Tuning a minibinder against a Rieske domain

The target, a Rieske 2Fe-2S domain-containing protein from Actinomycetes: MRDRVVVGRSADLADGDRLVVDVDGTEIGVFRIGGELYAYGNYCVHAGGPVCQGMIINRVVERLDADGRSLGDAFSDDVHIVCPWHGYEYDLRTGAHPGDPRVRLRDYRVFEQGGEIVVEL

The starting design, a 63-residue minibinder: SITWAEYLEMALEYLRSASREDIDESVRNYTRFKKRYILQNPEERAEVEALWDDFMKVVDELR

Structure prediction before any mutation:
Amino acid sequence: MRDRVVVGRSADLADGDRLVVDVDGTEIGVFRIGGELYAYGNYCVHAGGPVCQGMIINRVVERLDADGRSLGDAFSDDVHIVCPWHGYEYDLRTGAHPGDPRVRLRDYRVFEQGGEIVVEL
Amino acid sequence: SITWAEYLEMALEYLRSASREDIDESVRNYTRFKKRYILQNPEERAEVEALWDDFMKVVDELR
């Protein structure tokens, strides 16, 4: 059986931003990335650091022309969060560590209903 | 969103009680992250580097 908890209003969470809330004793970070919502436990897999309070940053990729020549570095649409304790990072759309996809944050279902943000525990 | 300064403040708060091995690992990761942050925010390079230098002075005292 799963509980649903209103954690905020849709209007209060802008794109690229986060809310970190205590939901019945569990700290959960809710992120809006590219218009979509994602929710993760505020517990870094490495050592339990407050990952959801980390810095959000885009992944850098090398751009190539049709001949394979470098056009320099560019930012991708991939958005990561970087935990402040050990600098571990996770893809915010999947919750996975980019170096090992088996290492991933505890995720939660999250959706919008009637102008409210709802997390399912 | 948080700033580079706020990120380093949280990091230092943790590092004051971290083992030497954890401090060394963290510094390696922060160094890679700093380079990426500057690429995304080139206008902040001077401030980022100045804050990093101050941060590393404190970190070196912890190790």
């Amino acid at each position: 059986m799963r509980d649903r908890v209103v954690v905020g209003r849709s209007a209060d969470l802008a794109d690229g931003d986060r809310l970190v809330v205590d939901v019945d004793g569990t700290e959960i970070g809710v992120f809006r990335i590219g218009g979509e919502l994602y929710a993760y436990g505020n517990y870094c897999v490495h050592a339990g650091g407050p990952v959801c309070q980390g810095m959000i940053i885009n992944r850098v990729v090398e751009r190539l022309d049709a001949d394979g020549r470098s056009l320099g570095d560019a930012f991708s649409d991939d958005v990561h969060i970087v935990c402040p304790w050990h600098g571990y990072e996770y893809d915010l759309r999947t919750g996975a560590h980019p170096g090992d996809p088996r290492v991933r944050l505890r995720d939660y279902r999250v959706f919008e209903q009637g102008g409210e943000i709802v997390v399912e525990l | 969103s948080i700033t580079w300064a706020e990120y380093l403040e949280m990091a230092l708060e943790y590092l004051r009680s971290a083992s030497r091995e954890d401090i060394d690992e963290s510094v390696r990761n922060y160094t890679r992250f700093k380079k990426r942050y500057i690429l995304q925010n080139p206008e902040e390079r001077a401030e980022v580097e100045a804050l990093w230098d101050d941060f590393m002075k404190v970190v070196d005292e912890l190790r």

The site on the target combines strand residues, including Met55, Ile57 and Val82, with a loop running through Pro84, Trp85 and His86. The binder meets it mainly with its first and second helices. All structures and outcomes here are predictions, with no binding experiment behind them. Each round makes one mutation in the binder's running best, initially the starting design, and is compared with that design.

1. Q: What does phenylalanine in place of Tyr14, on the first helix, do? A: The modelled interaction stays about the same. Tyrosine packs against the target's Trp85 and His86 and hydrogen-bonds to His86. Phenylalanine keeps the packing but lacks the hydroxyl for that bond, while the binder's Asp22 picks up a bond to His86. The hydroxyl seems dispensable, but the running best keeps tyrosine.

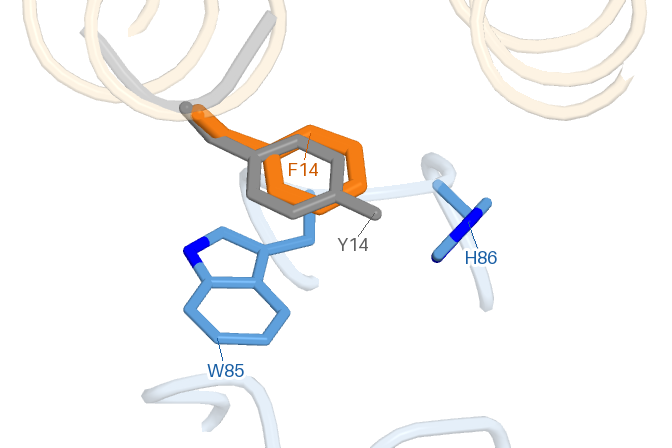
Phenylalanine (orange) in place of Tyr14 (gray), with the target's Trp85 and His86 in blue. In every panel, a dashed line is a polar contact in that particular model; some don't hold up in repeat predictions, and the text doesn't count them.

2. Q: How about isoleucine in place of Tyr30, on the second helix? A: The predicted interaction gets much stronger, and this becomes the running best. Tyrosine hydrogen-bonds to the backbone of the target's Pro84 and Trp85 and lies against Trp85 and Gly87, whereas isoleucine only grazes Pro84 and Gly87. Losing contacts hardly explains a gain. Perhaps the smaller residue lets the binder settle differently, since its Trp4 now reaches the target's Met55 and its Tyr7 reaches Gly54.

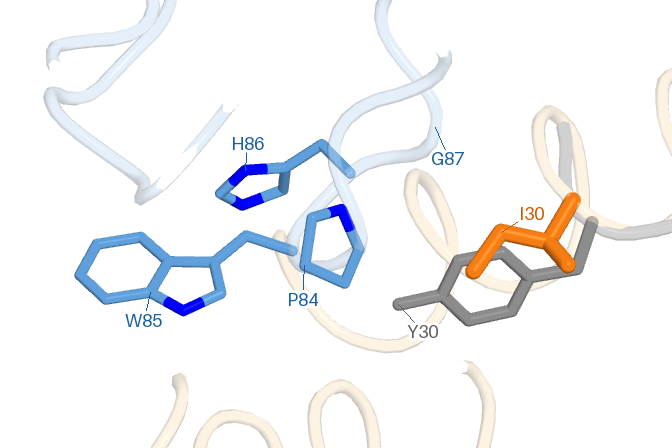
Isoleucine in place of Tyr30, with the target's Pro84, Trp85, His86 and Gly87.

3. Q: What happens with threonine in place of Glu25, on the second helix? A: The modelled interaction weakens, so glutamate stays. Glutamate hydrogen-bonds to the target's His46, while threonine rests against His86 instead, probably too short to make that bond.

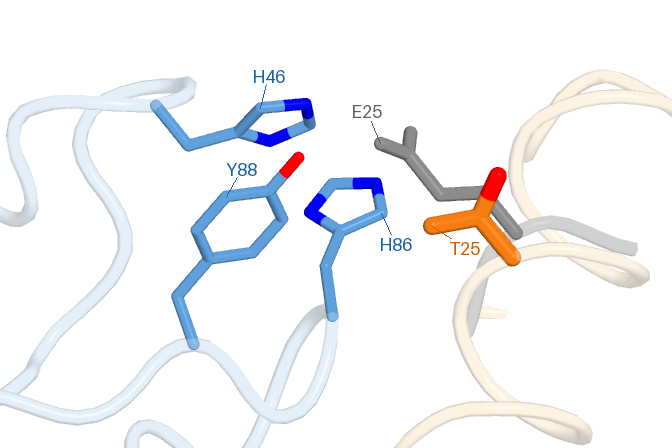
Threonine in place of Glu25, near the target's His46, His86 and Tyr88.

4. Q: And aspartate in place of Glu25? A: This also gives a weaker computed interaction and is dropped. Aspartate keeps the negative charge but is one carbon shorter, and it only brushes the target's His46 and His86. Charge without reach appears insufficient.

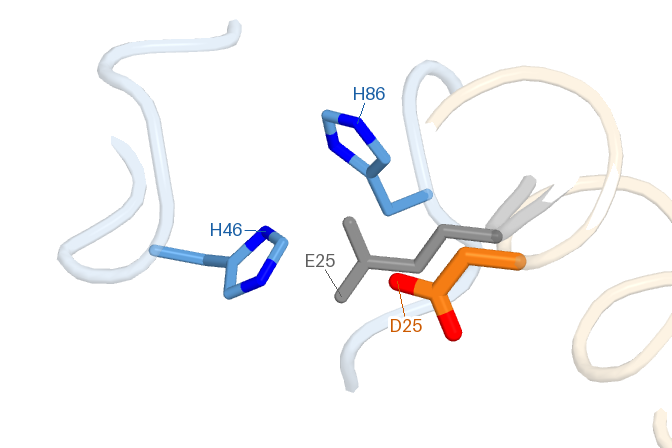
Aspartate in place of Glu25, near the target's His46 and His86.

5. Q: What about lysine in place of Glu25? A: The predicted interaction is weaker, and the running best stands. Lysine still hydrogen-bonds to the target's His46 and adds packing against His46 and His86, so a lost bond cannot be the whole story at this position. The site may want length and an acidic tip together.

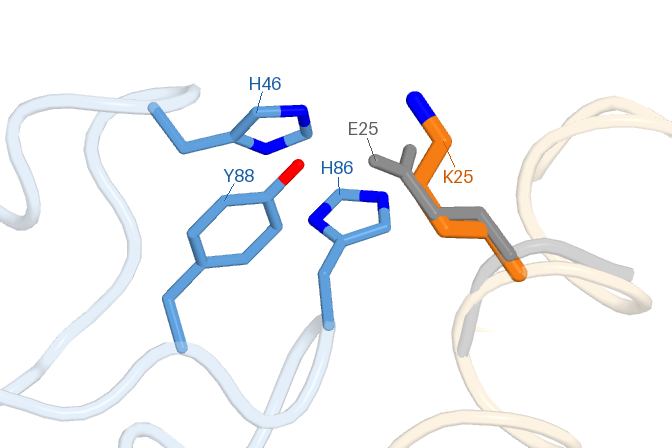
Lysine in place of Glu25, near the target's His46, His86 and Tyr88.

6. Q: How does arginine in place of Tyr7, on the first helix, fare? A: The modelled interaction gets much weaker, so tyrosine stays. Tyrosine spreads across the target's Gly54, Met55, Val82, Cys83 and Pro84 and hydrogen-bonds to the Cys83 backbone. Arginine keeps that bond and adds one to the Pro84 backbone, but packs only against Met55 and Pro84. This largely nonpolar patch probably suits a ring better than a flexible, charged chain.

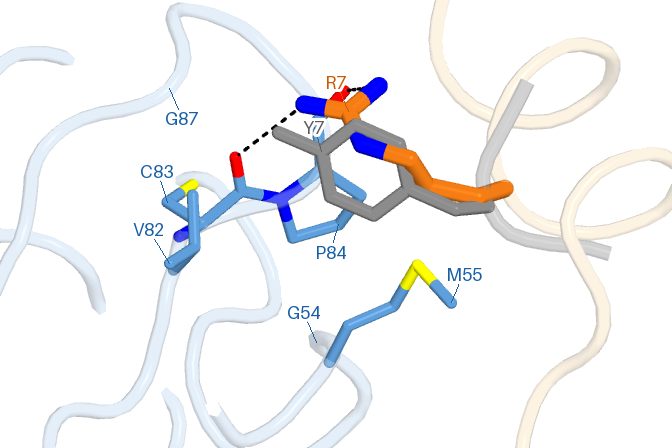
Arginine in place of Tyr7, with target residues including Met55, Val82, Cys83 and Pro84.

7. Q: What follows from glutamine in place of Ala11, on the first helix? A: A much weaker predicted interaction follows, and the mutation is discarded. Alanine sits at the edge of contact with the target's Pro84, and glutamine packs against it. The added contact may crowd the loop, or tuck a polar amide away without a partner.

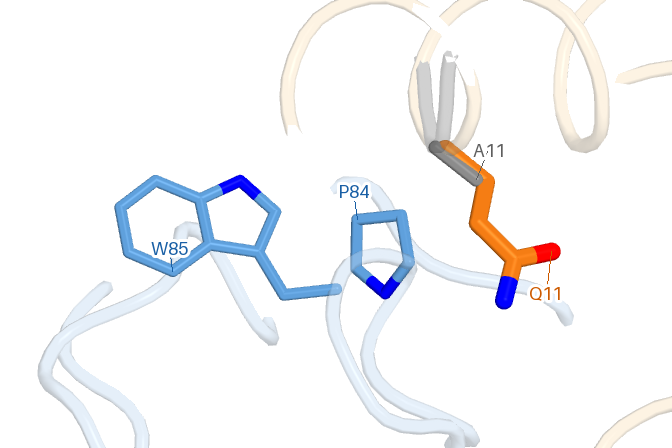
Glutamine in place of Ala11, beside the target's Pro84 and Trp85.

8. Q: What does leucine in place of Ser26, on the second helix, bring? A: The computed interaction weakens sharply, so serine remains. Its hydroxyl hydrogen-bonds to the backbone of the target's Trp85. Leucine packs against Trp85 and His86 but cannot make that bond, likely leaving a polar backbone group unsatisfied.

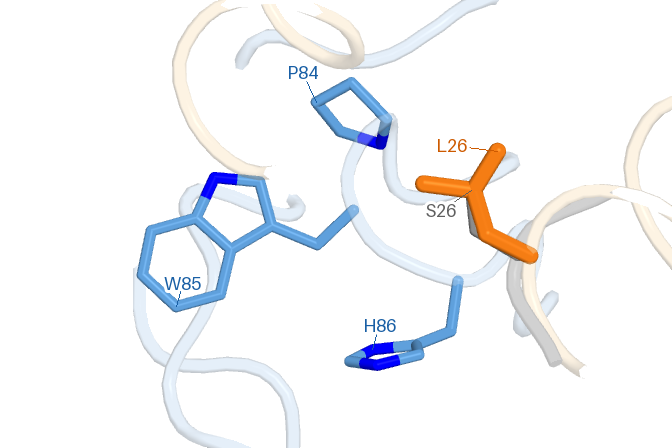
Leucine in place of Ser26, with the target's Pro84, Trp85 and His86.

9. Q: And valine in place of Ser26? A: Again the modelled interaction is much weaker, and the running best is unchanged. Valine touches the target's His86 and loses the bond to Trp85. Nonpolar residues of different sizes fare alike, which suggests that the hydroxyl matters, though both are also bulkier than serine.

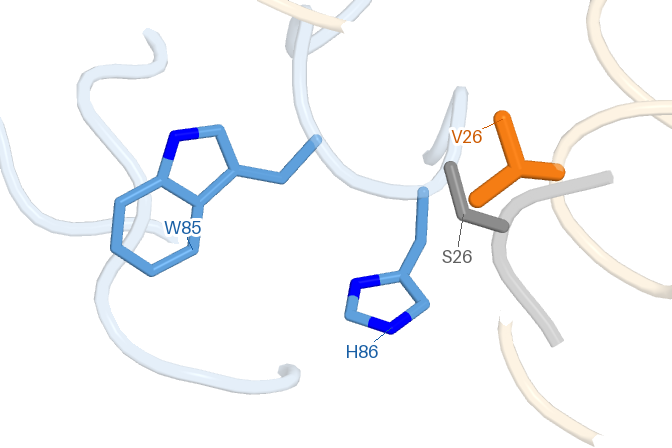
Valine in place of Ser26, with the target's Trp85 and His86.

10. Q: What happens with methionine in place of Arg36, on the second helix? A: The predicted interaction gets weaker, so arginine is kept. Arginine lies against the target's Ile57 and forms a salt bridge with Glu89. Methionine gives these up and touches Val60, while the binder's Trp4 slips off the target's Met55. This round alone cannot say which change is responsible.

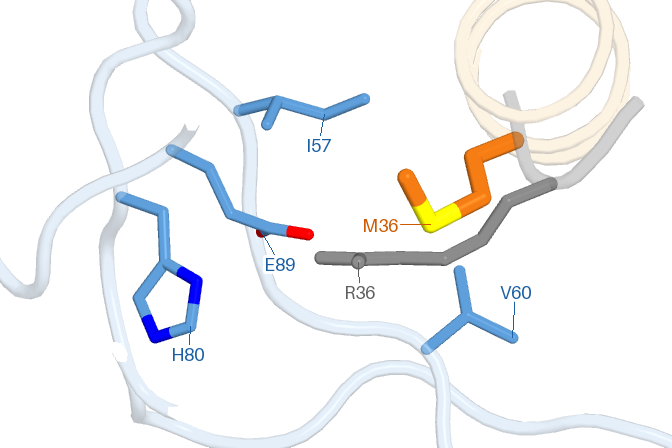
Methionine in place of Arg36, with the target's Ile57, Val60, His80 and Glu89.

11. Q: How about histidine in place of Glu25? A: The modelled interaction comes out weaker, and glutamate stays. Histidine packs against the target's His46 without hydrogen-bonding to it. Like the other replacements here, it lacks glutamate's combination of reach and negative charge, a plausible shared cause.

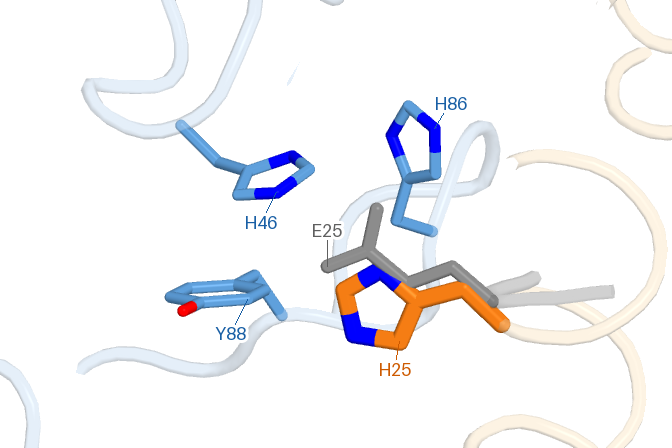
Histidine in place of Glu25, near the target's His46, His86 and Tyr88.

12. Q: What does tryptophan in place of Tyr14 do? A: It makes the computed interaction much weaker and is set aside. Tryptophan still packs against the target's Trp85 and His86. It loses the hydrogen bond to His86, but so does phenylalanine in round 1, so the larger ring is the likelier problem. The binder's Trp4 and Tyr7 also lose touch with the target's Met55 and Gly54, respectively.

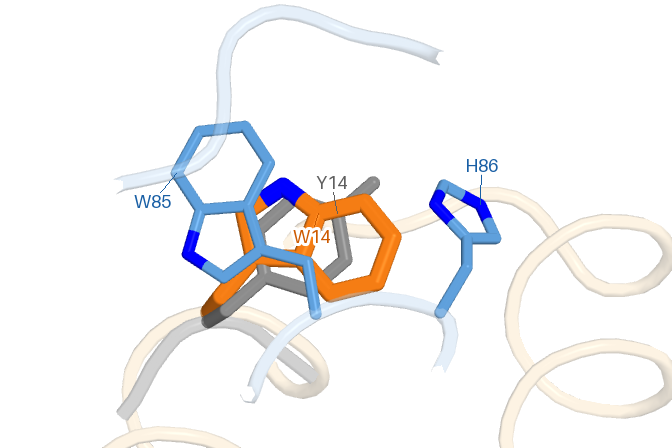
Tryptophan in place of Tyr14, with the target's Trp85 and His86.

13. Q: How does leucine in place of Phe33, on the second helix, fare? A: The modelled interaction gets stronger, and leucine joins Ile30 in the running best. Both side chains pack against the target's Met55, Ile57 and Val82, so the partners alone do not explain the gain. Leucine may fit this hydrophobic patch more comfortably than a rigid ring. Meanwhile the binder's Ile2 takes over from Trp4 against the target's Met55.

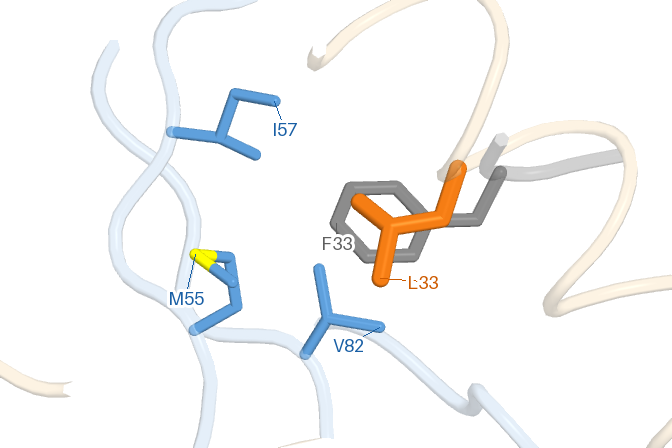
Leucine in place of Phe33, with the target's Met55, Ile57 and Val82.

14. Q: What about arginine in place of Gln40, on the second helix? A: The predicted interaction strengthens, and the mutation is carried forward. Glutamine packs against the target's Ile57, Asn58 and Phe75 and hydrogen-bonds to the Asn58 backbone. Arginine stays against Ile57 and Phe75 but bonds to the Ile56 backbone instead. Its long chain and hydrogen-donating tip may suit this stretch of strand better. The binder's Leu39 also gains contact with the target's Asp73.

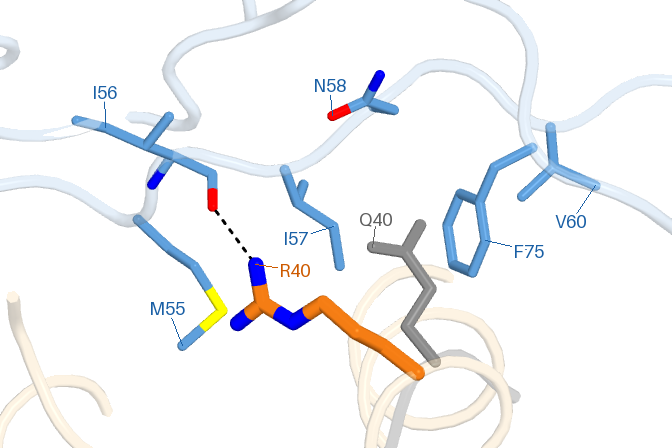
Arginine in place of Gln40, with target residues including Ile56, Ile57, Asn58 and Phe75.

15. Q: What comes of alanine in place of Arg36? A: The modelled interaction holds roughly steady, and the running best keeps arginine. By now arginine packs against the target's Ile57 and Val60, bonds to the Asn58 backbone and pairs with Glu89, while alanine hardly reaches the surface. The salt bridge therefore looks dispensable here. Methionine's result in round 10 may reflect its own fit, or the earlier design it was placed in.

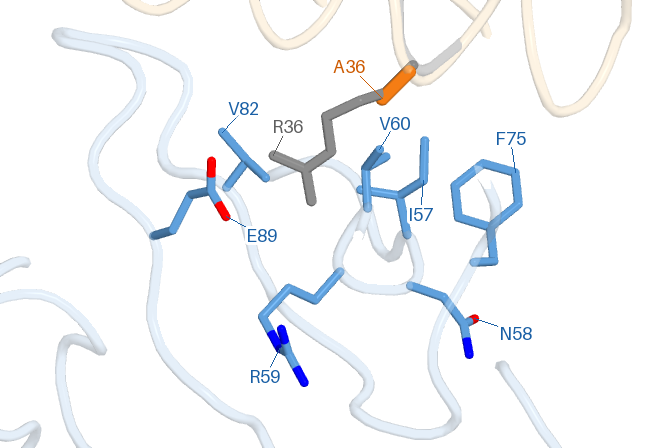
Alanine in place of Arg36, with target residues including Ile57, Asn58, Val60 and Glu89.

16. Q: And alanine in place of Tyr37, on the second helix? A: Little changes in the computed interaction, and tyrosine is retained. The ring's packing against the target's Met55 disappears, and alanine just skims Ile57. That packing seems to add little, perhaps because other binder residues also cover Met55.

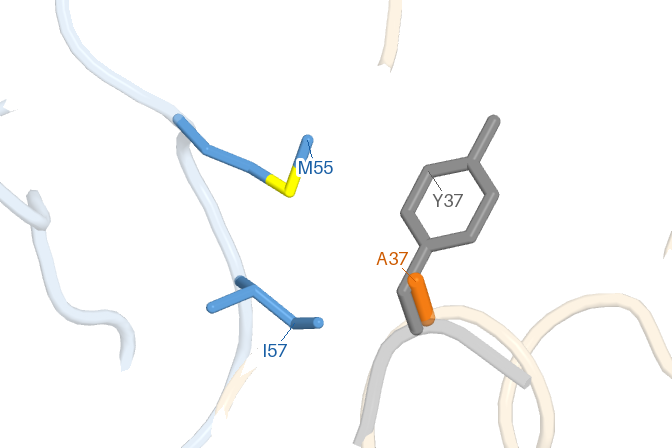
Alanine in place of Tyr37, with the target's Met55 and Ile57.

17. Q: What happens with leucine in place of Tyr14? A: The predicted interaction becomes much weaker, so tyrosine stays. Leucine still packs against the target's Trp85 and His86, but His86 loses its hydrogen bonds to both this position and the binder's Asp22. Together with phenylalanine and tryptophan, this suggests a preference for a flat, six-membered ring.

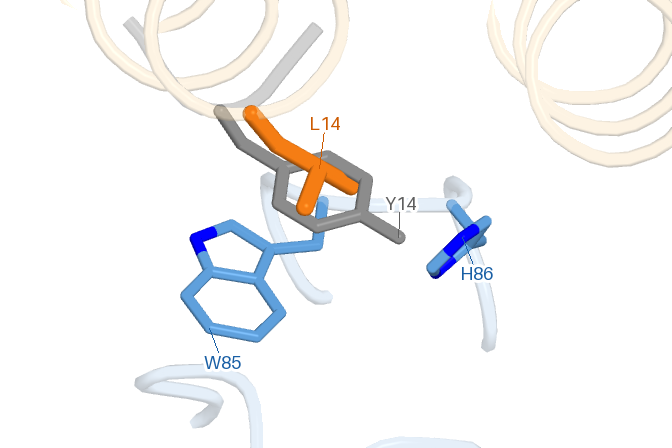
Leucine in place of Tyr14, with the target's Trp85 and His86.

18. Q: What does leucine in place of Met10, on the first helix, do? A: The modelled interaction is essentially unchanged, and methionine remains. Methionine packs against the target's Gln53 and Pro84, leucine only against Pro84, so the Gln53 contact appears to matter little.

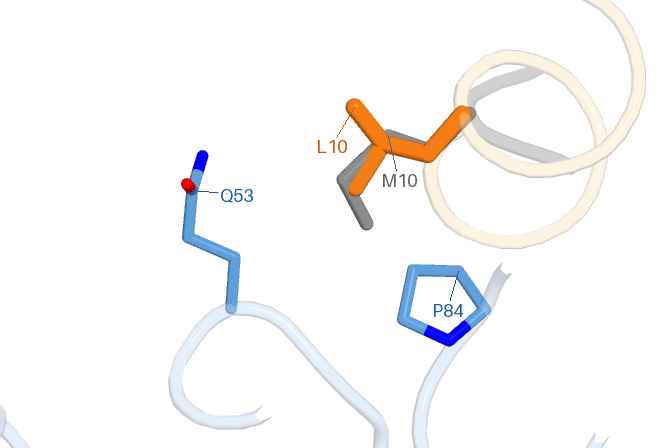
Leucine in place of Met10, with the target's Gln53 and Pro84.

The overall best comes from round 14 and carries isoleucine in place of Tyr30, leucine in place of Phe33 and arginine in place of Gln40. Its predicted interaction is much stronger than the starting design's, and its interface is modelled with confidence.

The final sequence: SITWAEYLEMALEYLRSASREDIDESVRNITRLKKRYILRNPEERAEVEALWDDFMKVVDELR

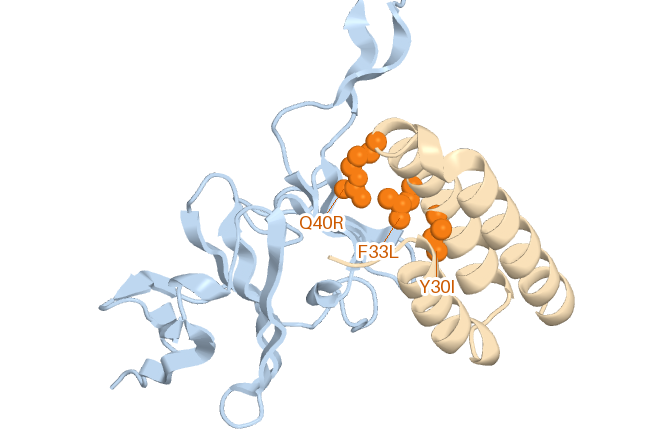
The final complex, with the target pale blue, the binder pale orange and the side chains that differ from the start as orange spheres.

What does this target want from a binder? Along the target's Pro84 to His86 loop, the predictions favor tyrosine at binder position 7, a small residue at 11, tyrosine or phenylalanine at 14, serine at 26 and isoleucine over tyrosine at 30. They favor glutamate at 25, reaching the target's His46. On the strands, they favor leucine at 33 against the target's Met55, Ile57 and Val82, and arginine at 40 bonding to its Ile56 backbone.

Binder positions 10 and 37 look more forgiving, and 36 tolerates alanine, though methionine weakens the modelled interaction in an earlier design. The predictions argue against arginine at 7, glutamine at 11, tryptophan or leucine at 14, replacing Glu25, and nonpolar bulk at 26. Throughout, they favor side chains whose size and chemistry suit the spot over those that simply touch more of the target.